Substitutions in an antibody Fv against the thioesterase THEM4

An aspartate in a short loop between strands stood out at this site on the bacterial acyl-coenzyme A thioesterase THEM4, placing a negative charge near a stretch of sheet rich in lysine and arginine. The binder was an antibody Fv. All structures and outcomes here came from computational prediction, and none was measured.

Target sequence: MNKKFHKNCFVCGKHSKNGLKLNFILHNNNTLSGEFKISKDYQGYDGILHGGIITAILDSSMIHLFYMKDGIELKTAKLNMRFIKPVPVEEPITIKAVACSDIRHFYKAKSRIICCDTIFAEAEGYFRK

Starting design: VH: EVQLQESGTELVKPGASVKISCKASGYDFTRDFIHWVKQRPEQGLEWIGYIHNEFGDLKYNEKFKVKATLTADQSSSTAYMQLNSLTSEDSAVYFCKRRLVEDDGIQYWGQGTTLTVSS VL: DIELTQSPSSLSASLGGKVTITCKASQDVGKRLGWYQHKPGKGPRLLIHYGLELAPGIPSRFRGSGSGRDYSFSISNLEGGDIATYYCLQRYRSFTFGGGTKLEIK

Predicted structure:
């Protein structure tokens, strides 16, 4: 695989000095996940993960999904975000992403932040080459 | 009106398998975590596992990892639990449960499936 | 696995009285602990959900409290309809029920 894929990325890059360094796993059923504990250094209100960081994480999860599943490097065209519950910092969370049916010139995916059976946030993304 | 309809009472022999169904009506099944719970009078309630079909997410109580297999059919809005290698210890009432994505306090339970394992 | 130790296993109390049930977790569960009422022939009923809040339609005489590993559940102004078995459930990273508490009212 391309060893330089997103190596300096704020979300997943190993070489991003102040980045999150998140690592995602693609499963045999072509779903993507990662389990993380995000530092309070990324909070908005006390104890609550910043909404912009949530957006970056979910966007990155969908980009990685298509890269790992299909070998395709995509750019984000549109993101629809829904913030359902405050995401705690310093506590375990899980990110999940799945592909949807394509729409004409876009690749489409969904992503969620969950803990156990609680859904904290979700995104619907549209991506193009 | 949202309802979870489970399969009816099952009488089965030891060593057999059974597949219990949980059919959802009146809502979008794909967004839900569907949980399964075992109830016996002297042992109380035990969580078996959940399935979150849209994202391919399965989680099992370690105690039930070999005993139970959870599946779902999105087109029929039905979740399934298969129980294998049945013994008298599997005789119980089995509930399916969902809760609303937007409000954790709103839950829907099936009516329960009574499984009796006897020769 | 997270274990829950629920105490007592049974209780007897008077109409109009108050009872308290405790649930101790083997590790910190971050208030991701709820309480269920279970009556024979019916499915469990959620009373206290995630964050120790009342479930919709549950009267305020039911209360949950606690943090970390130590949680309490109380019922005030006991009614005949409160005869049931009560369970705590943790939802931190997995799901575990407490052993249950049978409540009788005399």
């Amino acid at each position: 695989m391309n060893k330089k894929f997103h190596k300096n990325c704020f979300v997943c890059g190993k070489h991003s000095k102040n980045g999150l360094k998140l690592n995602f796993i693609l499963h045999n059923n072509n779903t993507l996940s990662g389990e993380f504990k995000i530092s309070k250094d990324y909070q908005g209100y006390d104890g609550i993960l910043h909404g912009g960081i949530i957006t970056a994480i979910l966007d990155s999860s969908m980009i990685h999904l298509f890269y790992m599943k299909d070998g395709i490097e995509l750019k984000t065209a549109k993101l629809n975000m829904r913030f359902i519950k405050p995401v705690p910092v310093e506590e375990p969370i899980t990110i999940k992403a799945v592909a949807c049916s394509d729409i004409r010139h876009f690749y489409k995916a969904k992503s969620r932040i969950i803990c156990c059976d609680t859904i904290f946030a979700e995104a619907e993304g549209y991506f193009r080459k | 009106e949202v309802q979870l309809q489970e399969s009816g009472t099952e009488l089965v022999k030891p060593g057999a398998s059974v597949k219990i169904s949980c059919k959802a009506s009146g809502y979008d099944f794909t967004r839900d975590f569907i949980h399964w719970v075992k109830q016996r009078p002297e042992q109380g309630l035990e969580w078996i596992g959940y399935i979150h079909n849209e994202f391919g997410d399965l989680k099992y109580n370690e105690k039930f990892k070999v005993k139970a297999t959870l599946t779902a059919d999105q087109s029929s809005s039905t979740a399934y639990m298969q129980l294998n290698s049945l013994t008298s210890e599997d005789s119980a009432v089995y509930f399916c449960k969902r809760r609303l994505v937007e409000d954790d306090g709103i839950q829907y339970w099936g009516q329960g499936t009574t499984l009796t394992v006897s020769s | 696995d997270i274990e829950l130790t629920q105490s007592p296993s049974s209780l007897s109390a008077s109409l109009g009285g108050k009872v308290t049930i405790t649930c101790k977790a083997s590790q910190d569960v971050g208030k991701r602990l709820g309480w269920y009422q279970h009556k024979p022939g019916k499915g469990p009923r959620l009373l206290i959900h995630y964050g120790l809040e009342l479930a919709p339609g549950i009267p305020s005489r039911f209360r949950g409290s606690g943090s970390g590993r130590d949680y309490s559940f109380s019922i005030s102004n006991l009614e005949g309809g409160d005869i049931a078995t009560y369970y705590c459930l943790q939802r931190y990273r997995s799901f575990t029920f407490g052993g249950g508490t049978k409540l009788e009212i005399k």

Numbering runs sequentially along each chain rather than by an antibody scheme. Binder residues are marked VH or VL, and unmarked residues belong to the target. At the start, the aspartate, Asp117, was surrounded by VH Phe33, VH His35, VH Arg99, VL Arg91 and VL Phe95, while CDR-H2 lay across Lys96, Lys110 and Arg112. Each step was made on the working design, the best one so far, and compared with it.

Step 1 combined VH H52E, VH F55Y, VH G56S and VL S94G. VH His52 had hydrogen-bonded to Arg112, VH Phe55 had covered Lys96 to Val98 and Lys110 to Arg112, and VH Gly56 and VL Ser94 had grazed Asn29 and Cys116, respectively. The variant scored above the start and became the working design. VH Glu52 formed a salt bridge with Arg112, and VH Tyr55 kept the ring's packing while adding a hydrogen bond to the Ser111 backbone. The other two stayed marginal. A closer match to the basic patch probably helped, though no substitution was tested alone.

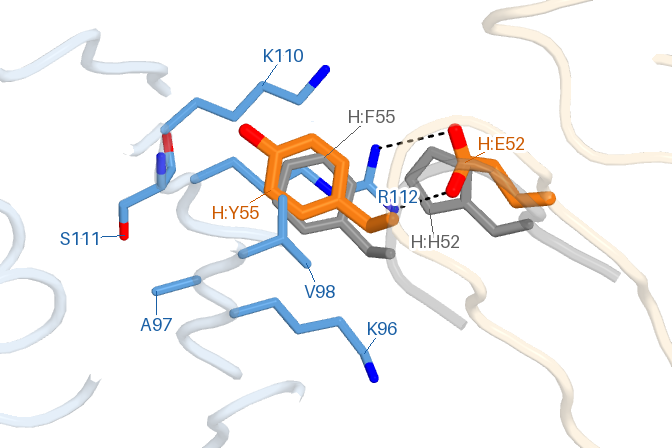
VH F55Y and VH H52E beside Lys96, Val98, Lys110, Ser111 and Arg112, with old side chains gray, new ones orange and target residues blue. Here and below, any dashes link polar atoms that lie close in one sampled model; the description keeps to bonds found in a majority of the models.

Step 2 introduced VH F33Y, VH D57G, VH V101I and VL R91W. VH Phe33 and VH Val101 had both rested on Ile119, VH Asp57 had paired with Lys96 and Arg112, and VL Arg91 had bonded to Asp117 and Thr118. The result was a poorer predicted binder and was dropped. VH Tyr33 and VH Ile101 preserved the old packing, but VH Gly57 and VL Trp91 hardly reached the target, so the missing salt bridges were the likely cost.

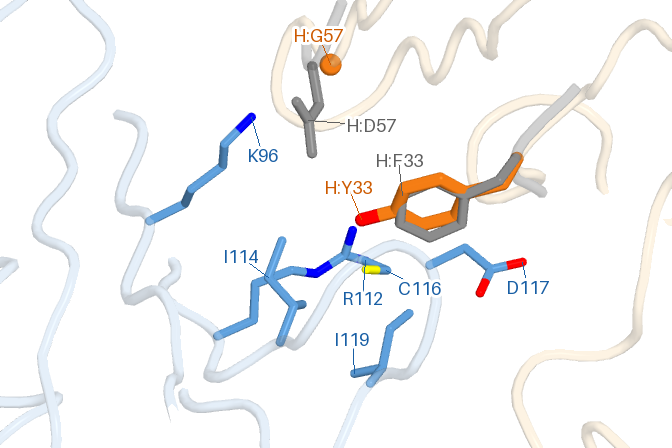
VH F33Y and VH D57G with Lys96, Arg112, Asp117 and Ile119.

Step 3 paired VH V101P with VL R91K, replacing the valine on Ile119 and the arginine at Asp117 and Thr118. It scored above the working design, and both substitutions were kept. VL Lys91 retained the polar bonds and also leaned on Cys116, while VH Pro101 only brushed Ile119. Lysine may have fitted the space better, or proline may have stiffened CDR-H3.

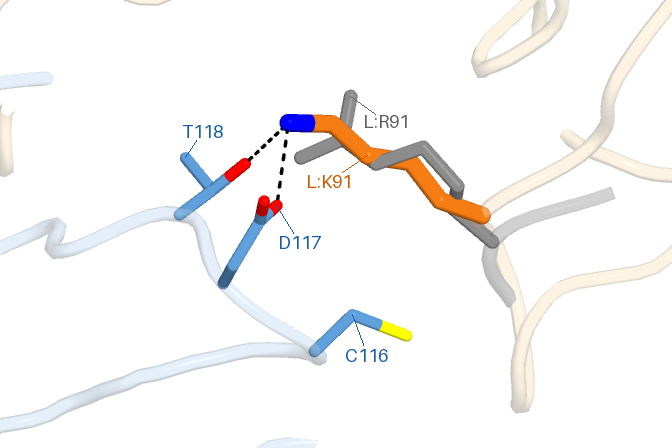
VL R91K with Cys116, Asp117 and Thr118.

Step 4 made VH H35E, VH R99K, VL R32M and VL K91Y. VL Arg32 had formed a salt bridge with Glu91, and the other three had all bonded to Asp117. This version scored far below the working design and was discarded. VH Glu35 put a negative charge beside Asp117, neither VH Lys99 nor VL Tyr91 kept a salt bridge to it, and VL Met32 offered only packing. An enclosed carboxylate needs hydrogen-bond donors and countercharge, and exchanging these for another acid probably did the harm.

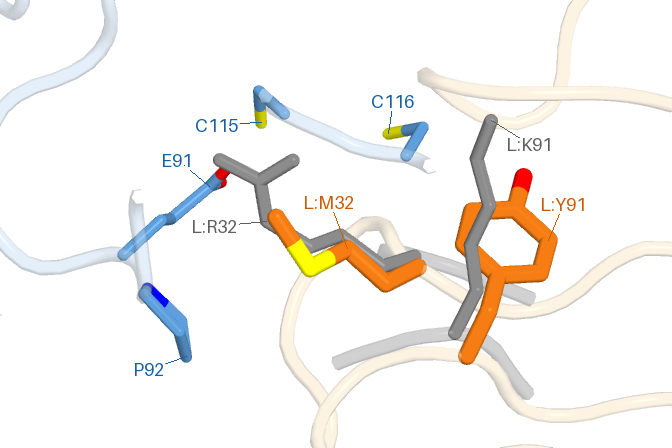
VL R32M and VL K91Y near Glu91, Pro92, Cys115 and Cys116, with the old binder laid onto the new pose.

Step 5 tried VH N53L, VH L100N and VH Q107E, at positions with no lasting contact with the target. The variant was a better predicted binder and was carried forward. The new residues also stayed off the target, but VH Pro101 now lay against Ile119 with a hydrogen bond between their backbones, and VH Arg99 bonded to Thr118. Some other contacts lapsed. An indirect adjustment of the loops was plausible, though the contacts gave no firm explanation.

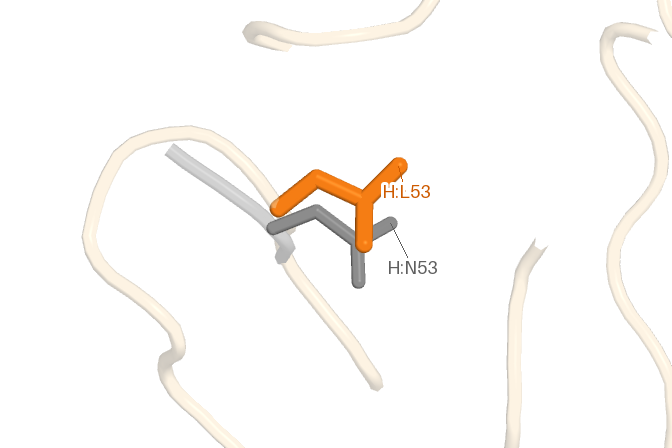
VH N53L, with no target residue near enough to be drawn.

Step 6 brought together VH H35L, VH K59W and VL Y92W. VH His35 had hydrogen-bonded to Asp117, VH Lys59 had lacked a regular partner, and VL Tyr92 had rested on Pro92. A far poorer predicted binder resulted, and it was set aside. VH Leu35 scarcely met Asp117, VH Trp59 stayed clear, and VL Trp92 covered Glu91 and Pro92. Leucine's side chain cannot donate a hydrogen bond, which made the loss of histidine the leading suspect.

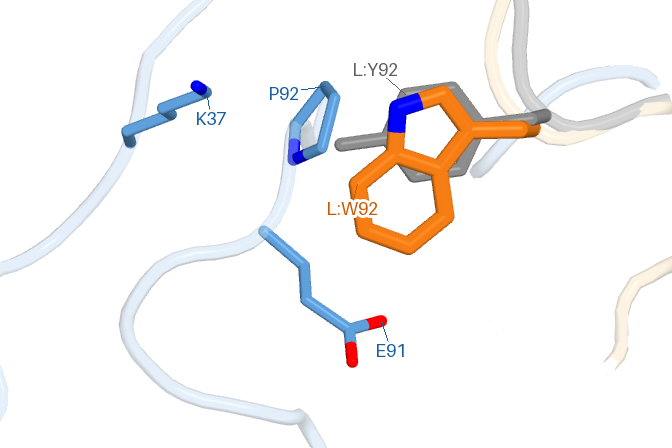
VL Y92W with Lys37, Glu91 and Pro92.

Step 7 consisted of VL Y50F and VL G94D. The tyrosine had lain against Thr118, and the glycine had grazed Cys116. The pair scored about level with the working design, which stayed as it was. VL Phe50 lost its hold on Thr118 and VL Asp94 remained marginal, suggesting that neither position contributed much.

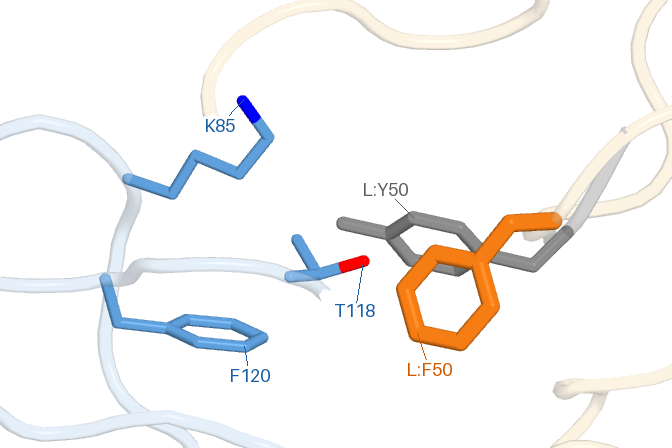
VL Y50F with Lys85, Thr118 and Phe120.

Step 8 applied VH Y55R and VH D57K to the ring spanning the basic patch and the acid paired with Lys96 and Arg112. The variant scored far below the working design and was rejected. The Fv shifted on the target, with VH Arg55 close to the like-charged Lys96 and VH Lys57 pairing with the target's Glu35. Repulsion from the patch, along with lost aromatic packing, probably displaced the loop.

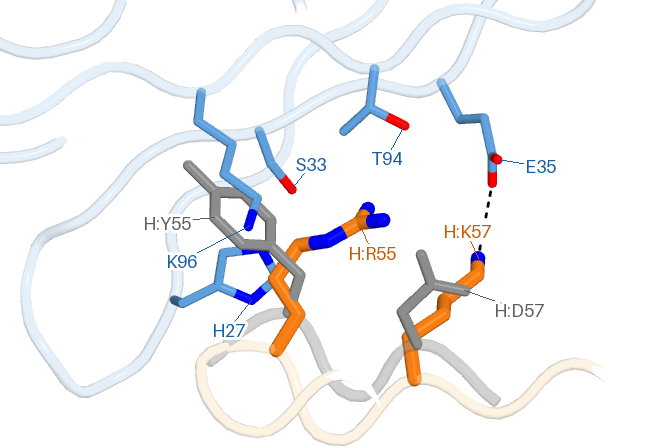
VH Y55R and VH D57K near the target's Glu35, Thr94 and Lys96, with the old binder laid onto the new pose.

Step 9 joined VH E102F to VL Y92N. The glutamate had paired with Arg82 and touched Ile84 and Ile119, close to Glu122, and the tyrosine had sat on Pro92. This was a poorer predicted binder and was not kept. VH Phe102 lay against the same neighbors without a salt bridge, and VL Asn92 made only glancing contact. Either the lost charge pair or the lost packing on Pro92 could have been responsible.

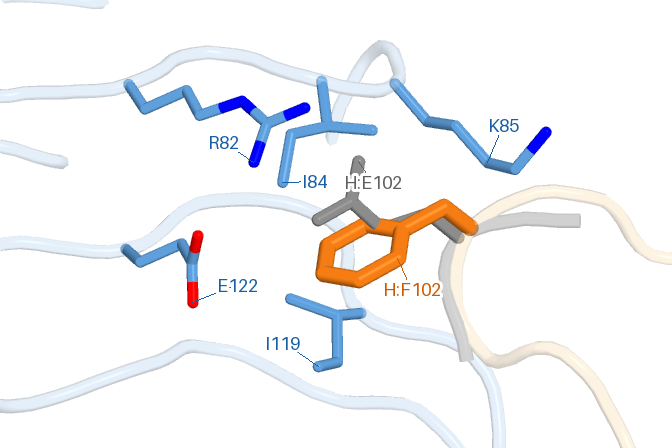
VH E102F with Arg82, Ile84, Ile119 and Glu122.

Step 10 tested VH E54G, VH P101R and VL R32W, whose original residues had engaged Lys110, Ile119 and Glu91, respectively. It scored below the working design and went no further. VH Gly54 gave up its salt bridge, VH Arg101 came away from Ile119, and VL Trp32 traded a salt bridge for packing against Thr118 and Phe120. The VH losses were a plausible cause, but the effects could not be separated.

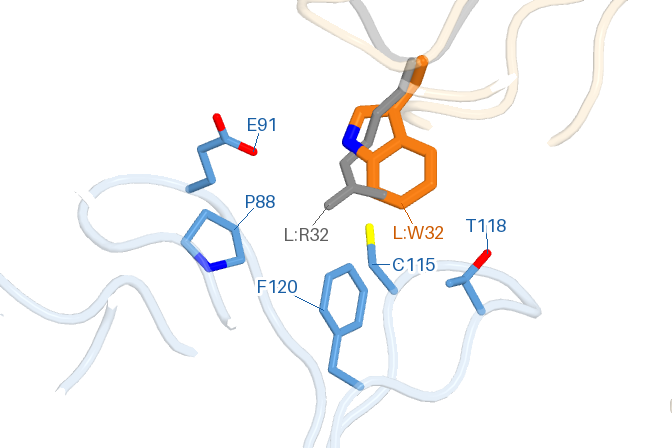
VL R32W with Glu91, Cys115, Thr118 and Phe120.

Step 11 comprised VH E102R, VL K91Y and VL G94F. VH Glu102 had paired with Arg82 and VL Lys91 with Asp117, while VL Gly94 had skimmed Cys116. Predicted binding was essentially unchanged, so the working design stood. VH Arg102 paired with Glu122 instead and still touched Ile84 and Ile119, while both new rings only brushed Cys116. With a base and an acid nearby, VH position 102 seemed to accept either charge. The salt bridge from VL Lys91 appeared dispensable here, unless another change compensated.

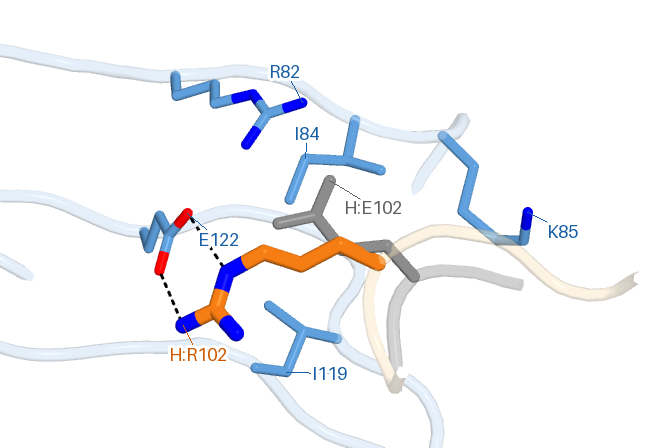
VH E102R with Arg82, Ile84, Ile119 and Glu122.

Step 12 made VH Y55I, VH S56N, VH D57T and VL Y92W. VH Tyr55 and VH Asp57 had held the basic patch, VH Ser56 had grazed Asn29 and Thr31, and VL Tyr92 had met Pro92. The variant was a much poorer predicted binder and was dropped. VH Ile55 reached only Lys96 and Val98, VH Asn56 found no partner, and VH Thr57 hydrogen-bonded to Lys96 in place of the salt bridges. VL Trp92 again covered Glu91 and Pro92. Reduced coverage and charge pairing on the patch likely explained the fall.

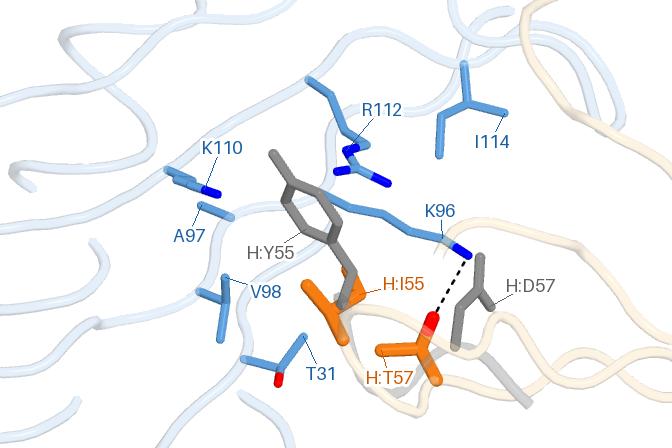
VH Y55I and VH D57T with Thr31, Lys96, Val98, Lys110 and Arg112.

Step 13 introduced VH K59R, VL R32H and VL R93K. VH Lys59 had made no consistent contact, VL Arg32 had paired with Glu91, and VL Arg93 had sat near Lys37. It scored about the same as the working design and was not adopted. VH Arg59 stayed off the target, VL His32 kept only packing against Cys115, and VL Lys93 was clear of Lys37. Perhaps the Glu91 bridge mattered little, or relieved repulsion offset its loss.

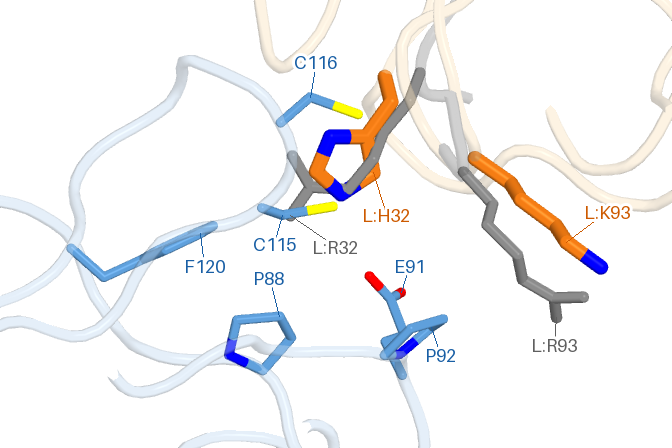
VL R32H and VL R93K with Glu91, Pro92, Cys115 and Cys116.

Step 14 combined VH F33Y, VH Y55E and VL G94D. VH Phe33 had rested on Asp117, VH Tyr55 had spanned the basic patch, and VL Gly94 had lightly touched Cys116. The combination scored far below the working design and was discarded. VH Glu55 gained a salt bridge with Arg112 but no longer covered Lys96, Lys110 or Ser111, and VH Asp57 lost its own bridge to Arg112. The other two substitutions left their contacts unchanged, suggesting that a complementary charge could not replace the ring's broad packing.

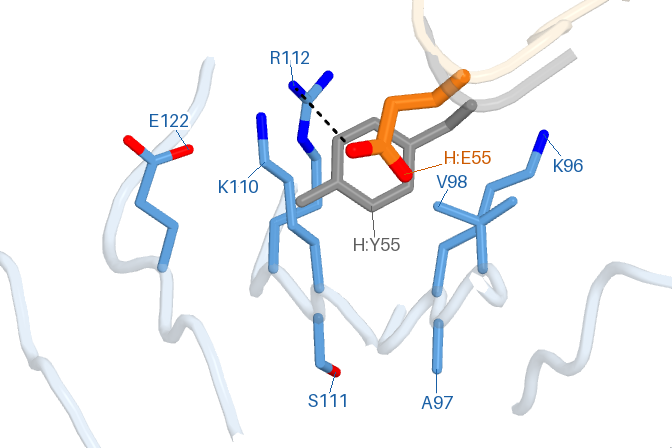
VH Y55E with Lys96, Val98, Lys110, Ser111 and Arg112.

The best design overall was the one from step 5, a far better predicted binder than the start. It carried H52E, N53L, F55Y, G56S, L100N, V101P and Q107E in VH, and R91K and S94G in VL.

Final design: VH: EVQLQESGTELVKPGASVKISCKASGYDFTRDFIHWVKQRPEQGLEWIGYIELEYSDLKYNEKFKVKATLTADQSSSTAYMQLNSLTSEDSAVYFCKRRNPEDDGIEYWGQGTTLTVSS VL: DIELTQSPSSLSASLGGKVTITCKASQDVGKRLGWYQHKPGKGPRLLIHYGLELAPGIPSRFRGSGSGRDYSFSISNLEGGDIATYYCLQKYRGFTFGGGTKLEIK

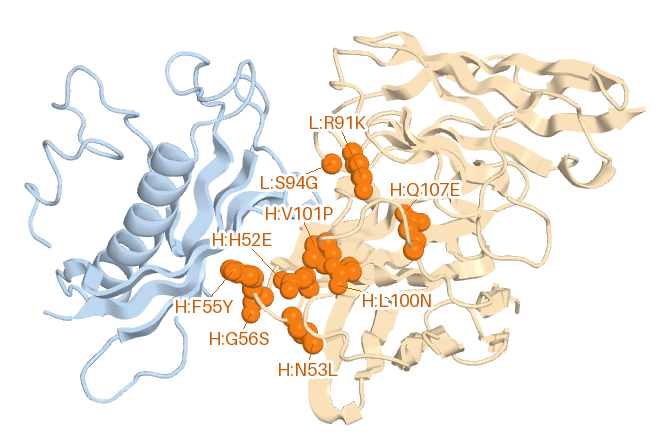
The final complex, with the target pale blue, the binder pale orange and side chains that differ from the start as orange spheres.

Since substitutions always came in groups, the preferences at single positions remained inferences. On the basic patch, the predictions favored an aromatic ring at VH 55, able to lie across Val98 and the long lysine and arginine side chains, flanked by acids at VH 52, 54 and 57. Around Asp117 they favored donors and positive charge, chiefly VH His35 and VH Arg99, with VL Lys91 in a less essential role. Proline at VH 101 and a long charged side chain at VH 102 suited the surface around Ile119, while VL 50 and VL 94 appeared tolerant. The predictions went against bases facing the basic patch, a nonaromatic residue at VH 55, removal of the acid at VH 57, and an acidic or aliphatic replacement for the histidine beside Asp117.